User: The target is the FLYWCH-type domain-containing protein from Nosema granulosis.

Target sequence: MENNFIKIKSLRNCEKLIHMHYEYNLSSKNDATETWRCVERDCKGRVLLDLSKGTISIKKEHLHPPPPFFKVKRLIYNNQIIKFAETTEYSSSKIYDLVRTGLSELESLLVKKKNVHKLVGDKRKRQDSFNDSNIPLFFVFYPA

Starting nanobody, numbered sequentially along the chain: EVQLVESGGGLVQAGGSLRLSCVASGIFVMVNDLAWYRQPPGNERDWVATIKRDGTEYADSVKGRFTVSRDNAKNTLYLQMNSLEPEDTATYYCWDEDFGIWGQGTLVTVSS

The two are predicted to dock like this:
């Protein structure tokens, strides 16, 4: 359990790691290990990932308590919504239902129908409008 | 909670068959790349098979004997293991490549 981590690929050369509810940016890597640093600039929290064993060791403690886990859950749910939008022809309504399958009542509050519609629409519109020079919303180009 | 839970391990005689299951929660086997690994006693974790949207790949040592599949409705990944040999004895792990998440493992012991 303590060795479990979550990697979230958002952009080329930009990965996030989550471990014990803390969020990290990649600091360095080689063939054997990766060093990950806390996303909070004033925090020196740091973990090492052993790539051969898939294990995390804590190198430096954080200067703050772990963030609320619901932020991490929202990132994961949004990632899954976008993957459904990319890889299937499912409607926003079907994706909304699928992503909420098996979620608790509290977790379900993190998945809003209008946000699913927006994410699916934005993702599919971005693919369609990439061949169109008139892209109306600047912040649509910022992945979460 | 985001997790992978393996089951179906046990003791089986050489030449036998066994099917392992990996139930996913919080992520979806339909849209993620997933894999099976195994760790023989006293050894490092070895890659067994990967299932992607475009197909599957297998380690040479298991080709023709093992088959990976998924059931999207049950959000479950399967490993069908046939013609088991004592060298297949290991703890088998399910792994989500997109998120780097491991399951807890399920022990398979193949006796001669």
């Amino acid at each position: 359990m303590e060795n479990n981590f979550i990697k979230i690929k958002s952009l080329r050369n930009c990965e996030k790691l989550i471990h014990m509810h803390y969020e990290y940016n990649l600091s360095s890597k080689n063939d054997a290990t990766e060093t990950w640093r806390c996303v909070e600039r004033d925090c020196k929290g740091r973990v090492l990932l052993d790539l051969s064993k898939g294990t995390i060791s804590i190198k430096k403690e954080h200067l703050h308590p772990p963030p609320p886990f619901f932020k991490v859950k929202r990132l994961i749910y949004n990632n899954q919504i976008i993957k459904f939008a990319e890889t299937t022809e499912y409607s926003s309504s079907k994706i909304y239902d699928l992503v909420r399958t098996g979620l608790s009542e509290l977790e379900s509050l993190l998945v809003k129908k209008k946000n699913v519609h927006k994410l699916v629409g934005d993702k599919r519109k971005r693919q369609d409008s990439f061949n169109d020079s008139n892209i109306p919303l600047f912040f649509v180009f910022y992945p979460a | 909670e985001v997790q992978l839970v393996e089951s179906g391990g046990g003791l089986v005689q050489a030449g036998g068959s066994l099917r392992l299951s990996c139930v996913a929660s919080g992520i979806f086997v339909m849209v993620n790349d997933l894999a099976w690994y195994r760790q023989p006693p006293g050894n490092e974790r070895d890659w067994v098979a990967t299932i992607k949207r475009d197909g599957t790949e297998y380690a040479d040592s298991v080709k023709g004997r093992f088959t990976v599949s998924r059931d999207n409705a049950k959000n479950t990944l399967y490993l069908q293991m046939n013609s088991l040999e004592p060298e297949d004895t290991a703890t088998y792990y399910c792994w989500d490549e997109d998120f780097g998440i491991w399951g807890q493992g399920t022990l398979v012991t193949v006796s001669s």

Advisor: All structures and effects on binding here come from computational predictions of the complex, not from measurements.

User: True or false: Gly26Trp+Phe99Leu+Ile101Leu strengthens binding to the target.

Advisor: False; predicted binding gets far weaker, so the starting design remains the reference. There, Phe99 in CDR3 nestles among the target's Ile6, Ile8, Ile76, Asn79 and Gln80, Ile101 rests on target Ile6, and Gly26 in CDR1 only grazes the surface. The mutant cannot be placed reliably. Losing the aromatic ring may leave a gap, or tryptophan may crowd the interface, but the effects cannot be separated.

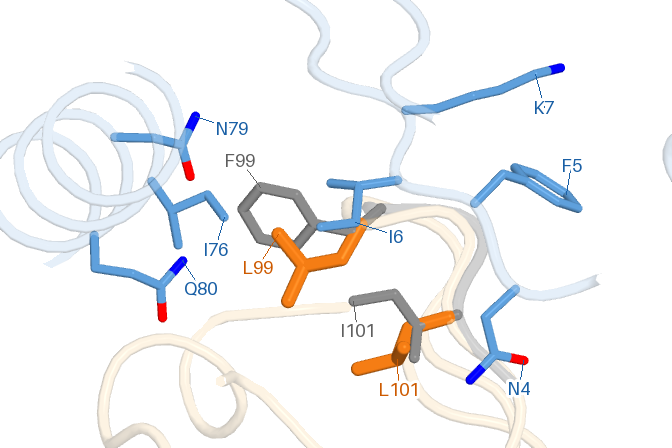
Phe99Leu and Ile101Leu overlaid on the reference pose near target Ile6, Ile76 and Gln80, with old side chains gray, new ones orange and target residues blue. Dashes in these pictures mark polar contacts in a single prediction; the text counts only contacts that most of the models share.

User: So if I introduce Met30Glu, does binding go down?

Advisor: No, it is predicted to go up, and this mutant becomes the reference. Met30 in CDR1 lies against the target's Tyr90. Glutamate keeps that contact, adds a hydrogen bond to the tyrosine and also reaches target Phe84. It probably fits because its carbon stem can pack while its tip accepts a hydrogen bond.

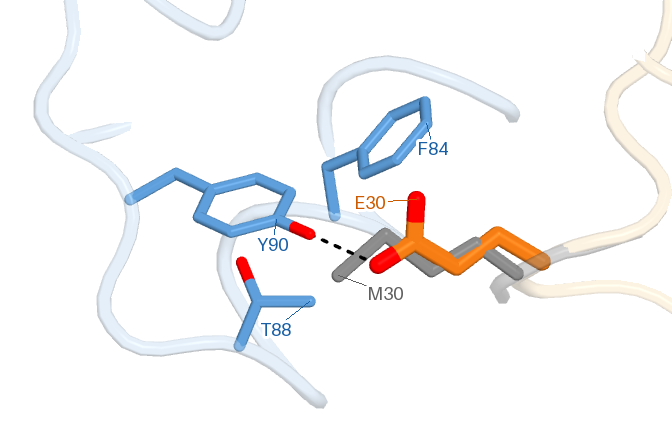
Met30Glu beside target Phe84, Thr88 and Tyr90.

User: Might you tell me whether Asp54Ser makes this a weaker binder?

Advisor: Not weaker; stronger, in fact, by prediction, so Ser54 joins the reference. Neither residue at this CDR2 position touches the target consistently. Elsewhere, a backbone hydrogen bond forms between binder Trp102 and target Asn3, while one between binder Glu1 and target Glu107 disappears. Local contacts do not explain the gain.

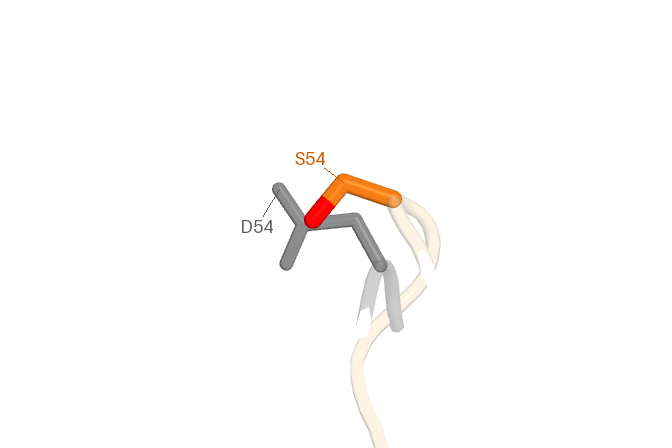
Asp54Ser, with no target residue near enough to draw.

User: Is binding lost with Glu30Met+Lys52Glu+Ser54Asp?

Advisor: Yes, modelled binding declines sharply, and the reference stands. No dependable pose emerges. The mutant undoes both earlier gains, removing the glutamate that bonds to target Tyr90, and reverses the charge at binder position 52. It amounts to the starting design plus Lys52Glu, which suggests that this reversal does harm, although Lys52 has no stable target contact.

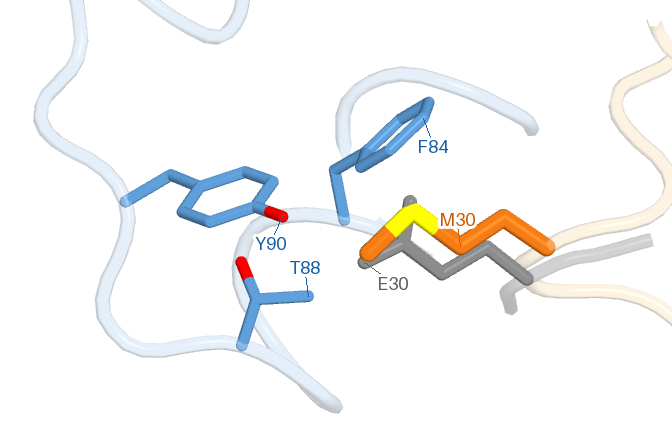
Glu30Met beside target Phe84, Thr88 and Tyr90.

User: Does Ile27Gln+Phe28Gln+Asn32Thr render the binder less effective?

Advisor: Yes, far less effective in the prediction, so it is dropped. In the reference, all three CDR1 residues meet the target's Gln80: Ile27 by packing, Asn32 by a hydrogen bond, and Phe28 by both packing and a backbone hydrogen bond. Phe28 also sits against target Phe84, Leu98 and Val99. The mutant's placement is uncertain. Glutamine plausibly suits that oily patch poorly, though any of the mutations could contribute.

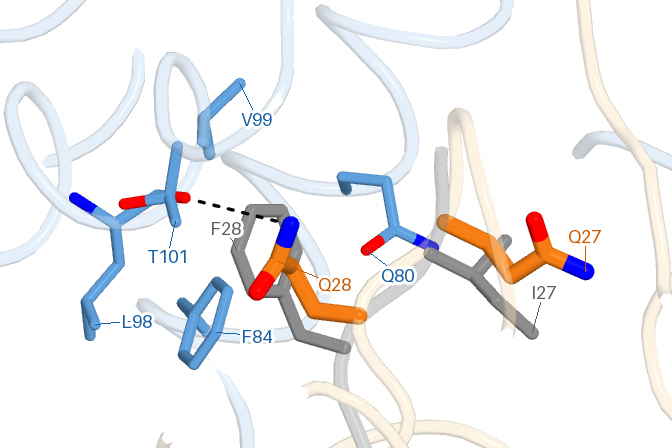
Phe28Gln and Ile27Gln near target Gln80, Phe84, Leu98 and Val99.

User: True or false: Phe28Leu alone strengthens binding.

Advisor: False; computed binding gets much weaker, and Phe28 stays. With leucine, the binder has no convincing position on the target. Hydrophobicity alone seems insufficient: the patch formed by target Phe84, Leu98 and Val99 probably needs the reach and flat face of the ring.

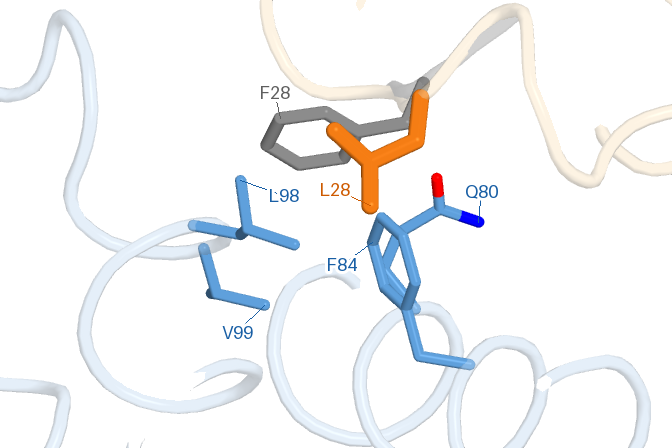
Phe28Leu overlaid on the reference pose, with target Gln80, Phe84, Leu98 and Val99.

User: So if I introduce Ile101Thr, does binding go down?

Advisor: Yes, it is expected to drop, so the reference keeps Ile101. Isoleucine leans on the target's Asn3 and Ile6, whereas threonine merely brushes its Asn4 and Phe5. Neighbouring contacts go too, including the bond from binder Trp102 to target Asn3. A smaller, more polar side chain apparently holds the target's N-terminal stretch less well.

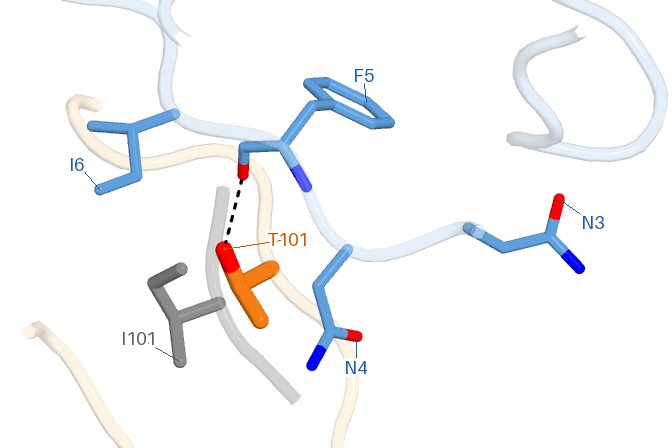
Ile101Thr beside target Asn3, Asn4, Phe5 and Ile6.

User: I was wondering whether Gly100Ser makes this a weaker binder.

Advisor: Not weaker; it is predicted to be stronger, and Ser100 is carried forward. Gly100 in CDR3 skims the target's Asn3 and Phe5, and serine adds only a light touch on its Lys7. That explains little, though serine is less flexible than glycine and may steady the loop.

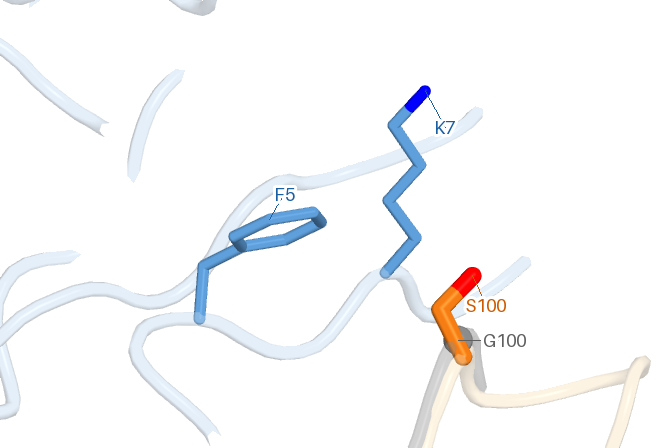
Gly100Ser beside target Phe5 and Lys7.

User: Is binding lost with Lys52Arg+Arg53Gln+Gly55Ser?

Advisor: No, predicted binding is preserved at about the same level, which leaves the reference as it is. Gln53 rests on the target's Thr87 as arginine does, while binder positions 52 and 55 have no lasting contact before or after. This part of CDR2 seems to tolerate such polar substitutions.

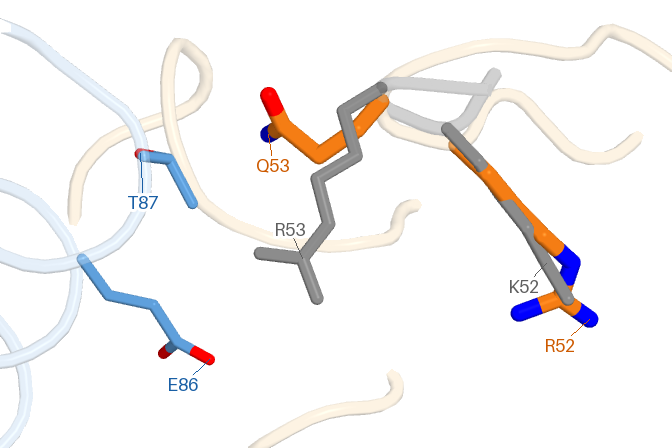
Arg53Gln and Lys52Arg near target Glu86 and Thr87.

User: Does Asp98Ile render the binder less effective?

Advisor: Yes, much less effective as modelled, so Asp98 stays. This CDR3 aspartate forms a salt bridge with the target's Lys83. Isoleucine touches that lysine and target Phe141 but cannot pair with the charge. Binder Phe99 also loses its backbone hydrogen bond to target Lys7. The new packing appears to be a poor exchange for these polar links.

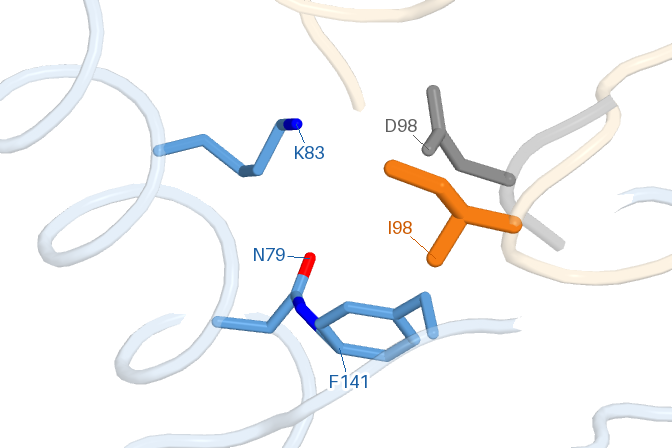
Asp98Ile among target Asn79, Lys83 and Phe141.

User: True or false: Arg53Gln by itself strengthens binding.

Advisor: False; computed binding is essentially unchanged, and the reference keeps arginine. Either side chain lies against the target's Thr87, so this contact does not seem to need a positive charge.

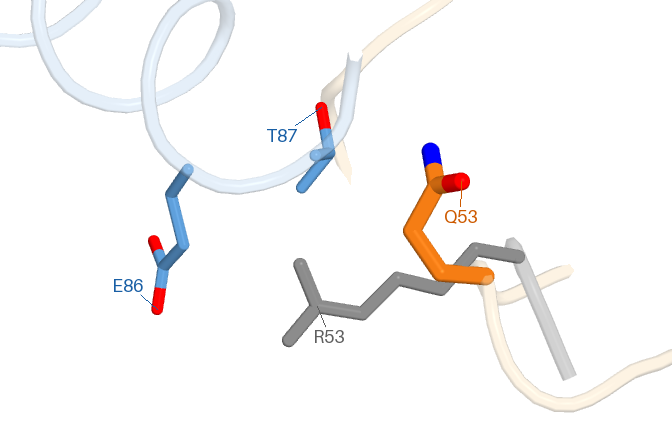
Arg53Gln beside target Glu86 and Thr87.

User: So if I introduce Glu57Lys, does binding go down?

Advisor: No, it holds steady in the prediction, and the mutation is not kept. Neither residue at this CDR2 position makes a persistent target contact, which is probably why even a charge reversal is tolerated.

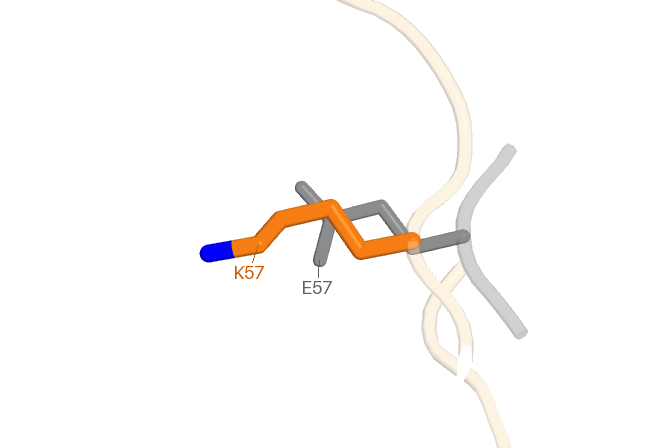
Glu57Lys, with no target residue within drawing range.

User: Could you tell me whether Val31Phe makes this a weaker binder?

Advisor: Yes, a far weaker one by prediction, so Val31 remains. This CDR1 valine tucks against the target's Lys83 and Phe84, and with phenylalanine no trustworthy arrangement emerges. The space probably fits a compact side chain and is too tight for a ring.

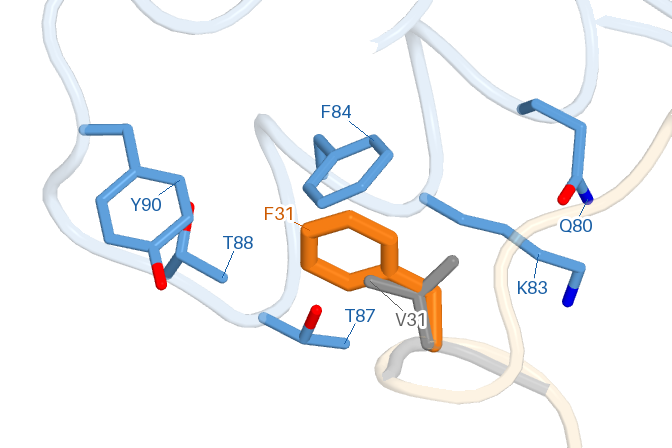
Val31Phe overlaid on the reference pose, near target Lys83, Phe84, Thr87 and Tyr90.

User: Is binding lost with Asp98Gln?

Advisor: Yes, predicted binding declines, and the reference is unchanged. Glutamine settles against the target's Asn79 instead of forming the salt bridge to its Lys83, and binder Phe99, Ile101 and Trp102 each lose a contact. Since polar and hydrophobic replacements both fall short, the negative charge is probably what matters.

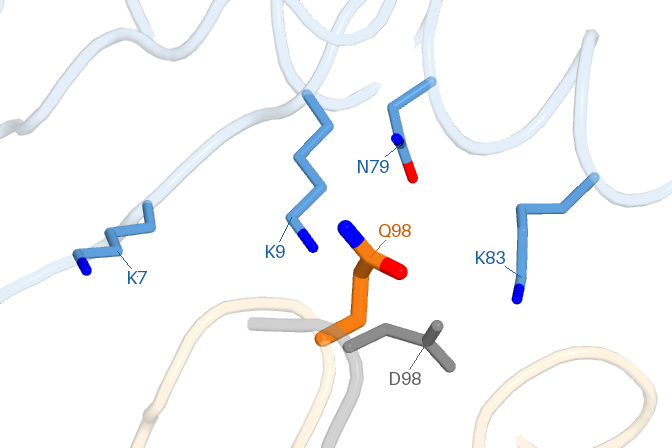
Asp98Gln among target Lys7, Lys9, Asn79 and Lys83.

User: Does Phe28Tyr+Glu30Gln+Ile101Gly render the binder less effective?

Advisor: Yes, it is expected to be far less effective, and it is set aside. Tyr28 gains a hydrogen bond to the backbone of target Val99 but loses contact with target Leu98. Gln30 still bonds to target Tyr90 but no longer packs against it, and Gly101 gives up the hold on target Asn3 and Ile6. The backbone pairing with target Lys7 also shifts from binder Phe99 to Asp98, suggesting that CDR3 slips. No single mutation can be blamed.

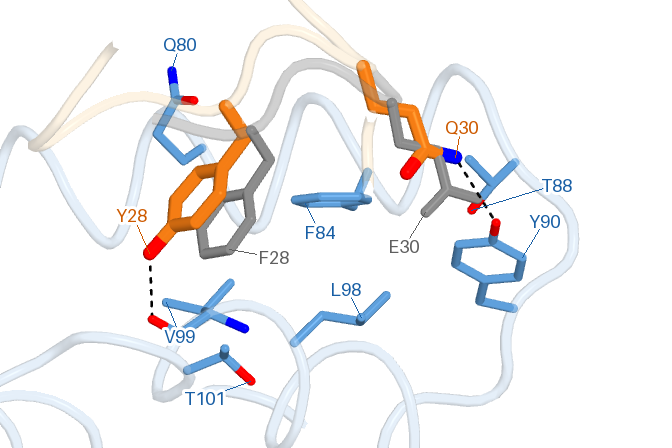
Phe28Tyr and Glu30Gln near target Phe84, Tyr90, Leu98 and Val99.

User: True or false: Ile27Leu+Lys52Arg+Arg53Gln strengthens binding.

Advisor: True, predicted binding improves, and this becomes the reference. Leu27 touches the target's Gln80 more lightly than isoleucine does, position 52 still has no firm contact, and Gln53 keeps the contact with target Thr87. Target Lys83 gains a backbone hydrogen bond with binder Val31 and loses its packing against Asp98, though the salt bridge survives. The two CDR2 mutations make little difference in earlier mutants, so Leu27 may help by letting CDR1 settle differently, but it is never tested alone.

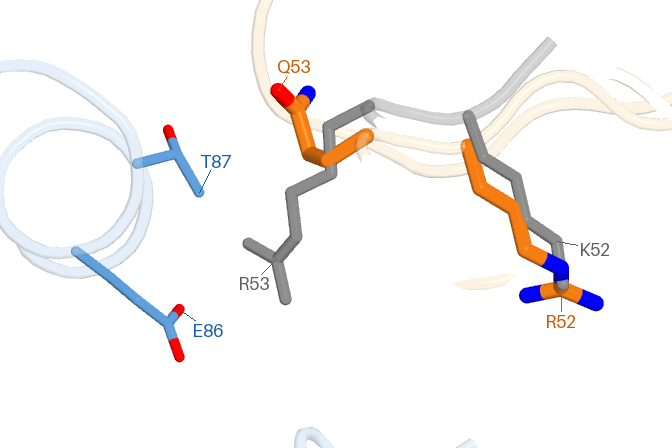
Arg53Gln and Lys52Arg beside target Glu86 and Thr87.

User: Which design comes out best overall?

Advisor: The one carrying Ile27Leu+Met30Glu+Lys52Arg+Arg53Gln+Asp54Ser+Gly100Ser. It is predicted to bind far better than the starting nanobody, and its interface is modelled with confidence.

Final sequence: EVQLVESGGGLVQAGGSLRLSCVASGLFVEVNDLAWYRQPPGNERDWVATIRQSGTEYADSVKGRFTVSRDNAKNTLYLQMNSLEPEDTATYYCWDEDFSIWGQGTLVTVSS

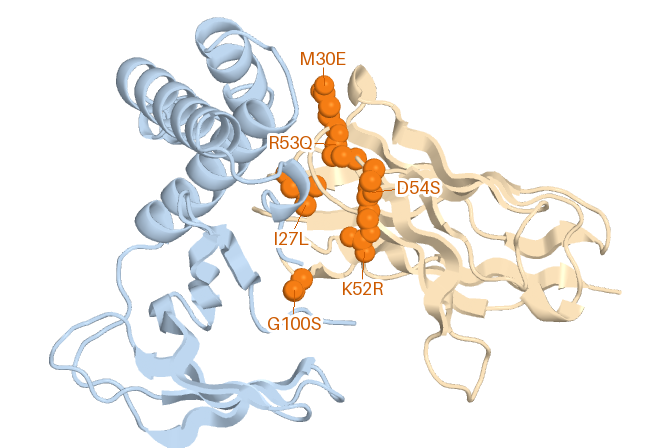
The whole final complex, with the target pale blue, the binder pale orange and side chains that differ from the start as orange spheres.

User: What does this target want from a binder?

Advisor: The predictions favor an interface carried by CDR1 and CDR3. In CDR1, that means phenylalanine at 28 for the target's Phe84, Leu98 and Val99, glutamate at 30 to hydrogen bond with its Tyr90, and a compact valine at 31 against its Lys83 and Phe84.

In CDR3, they favor aspartate at 98 opposite target Lys83 and a sizeable hydrophobic residue at 101 along the target's N-terminal stretch. Binder Phe99 looks central, given its broad packing and backbone bond to target Lys7, although no mutant isolates it. Serine is preferred to the starting residues at 100 and, in CDR2, at 54, perhaps for indirect reasons, while binder positions 53 and 57 tolerate the substitutions tried.

The predictions disfavor removing the ring at 28, adding bulk at 31, neutralizing 98, shrinking 101 and probably placing a negative charge at 52.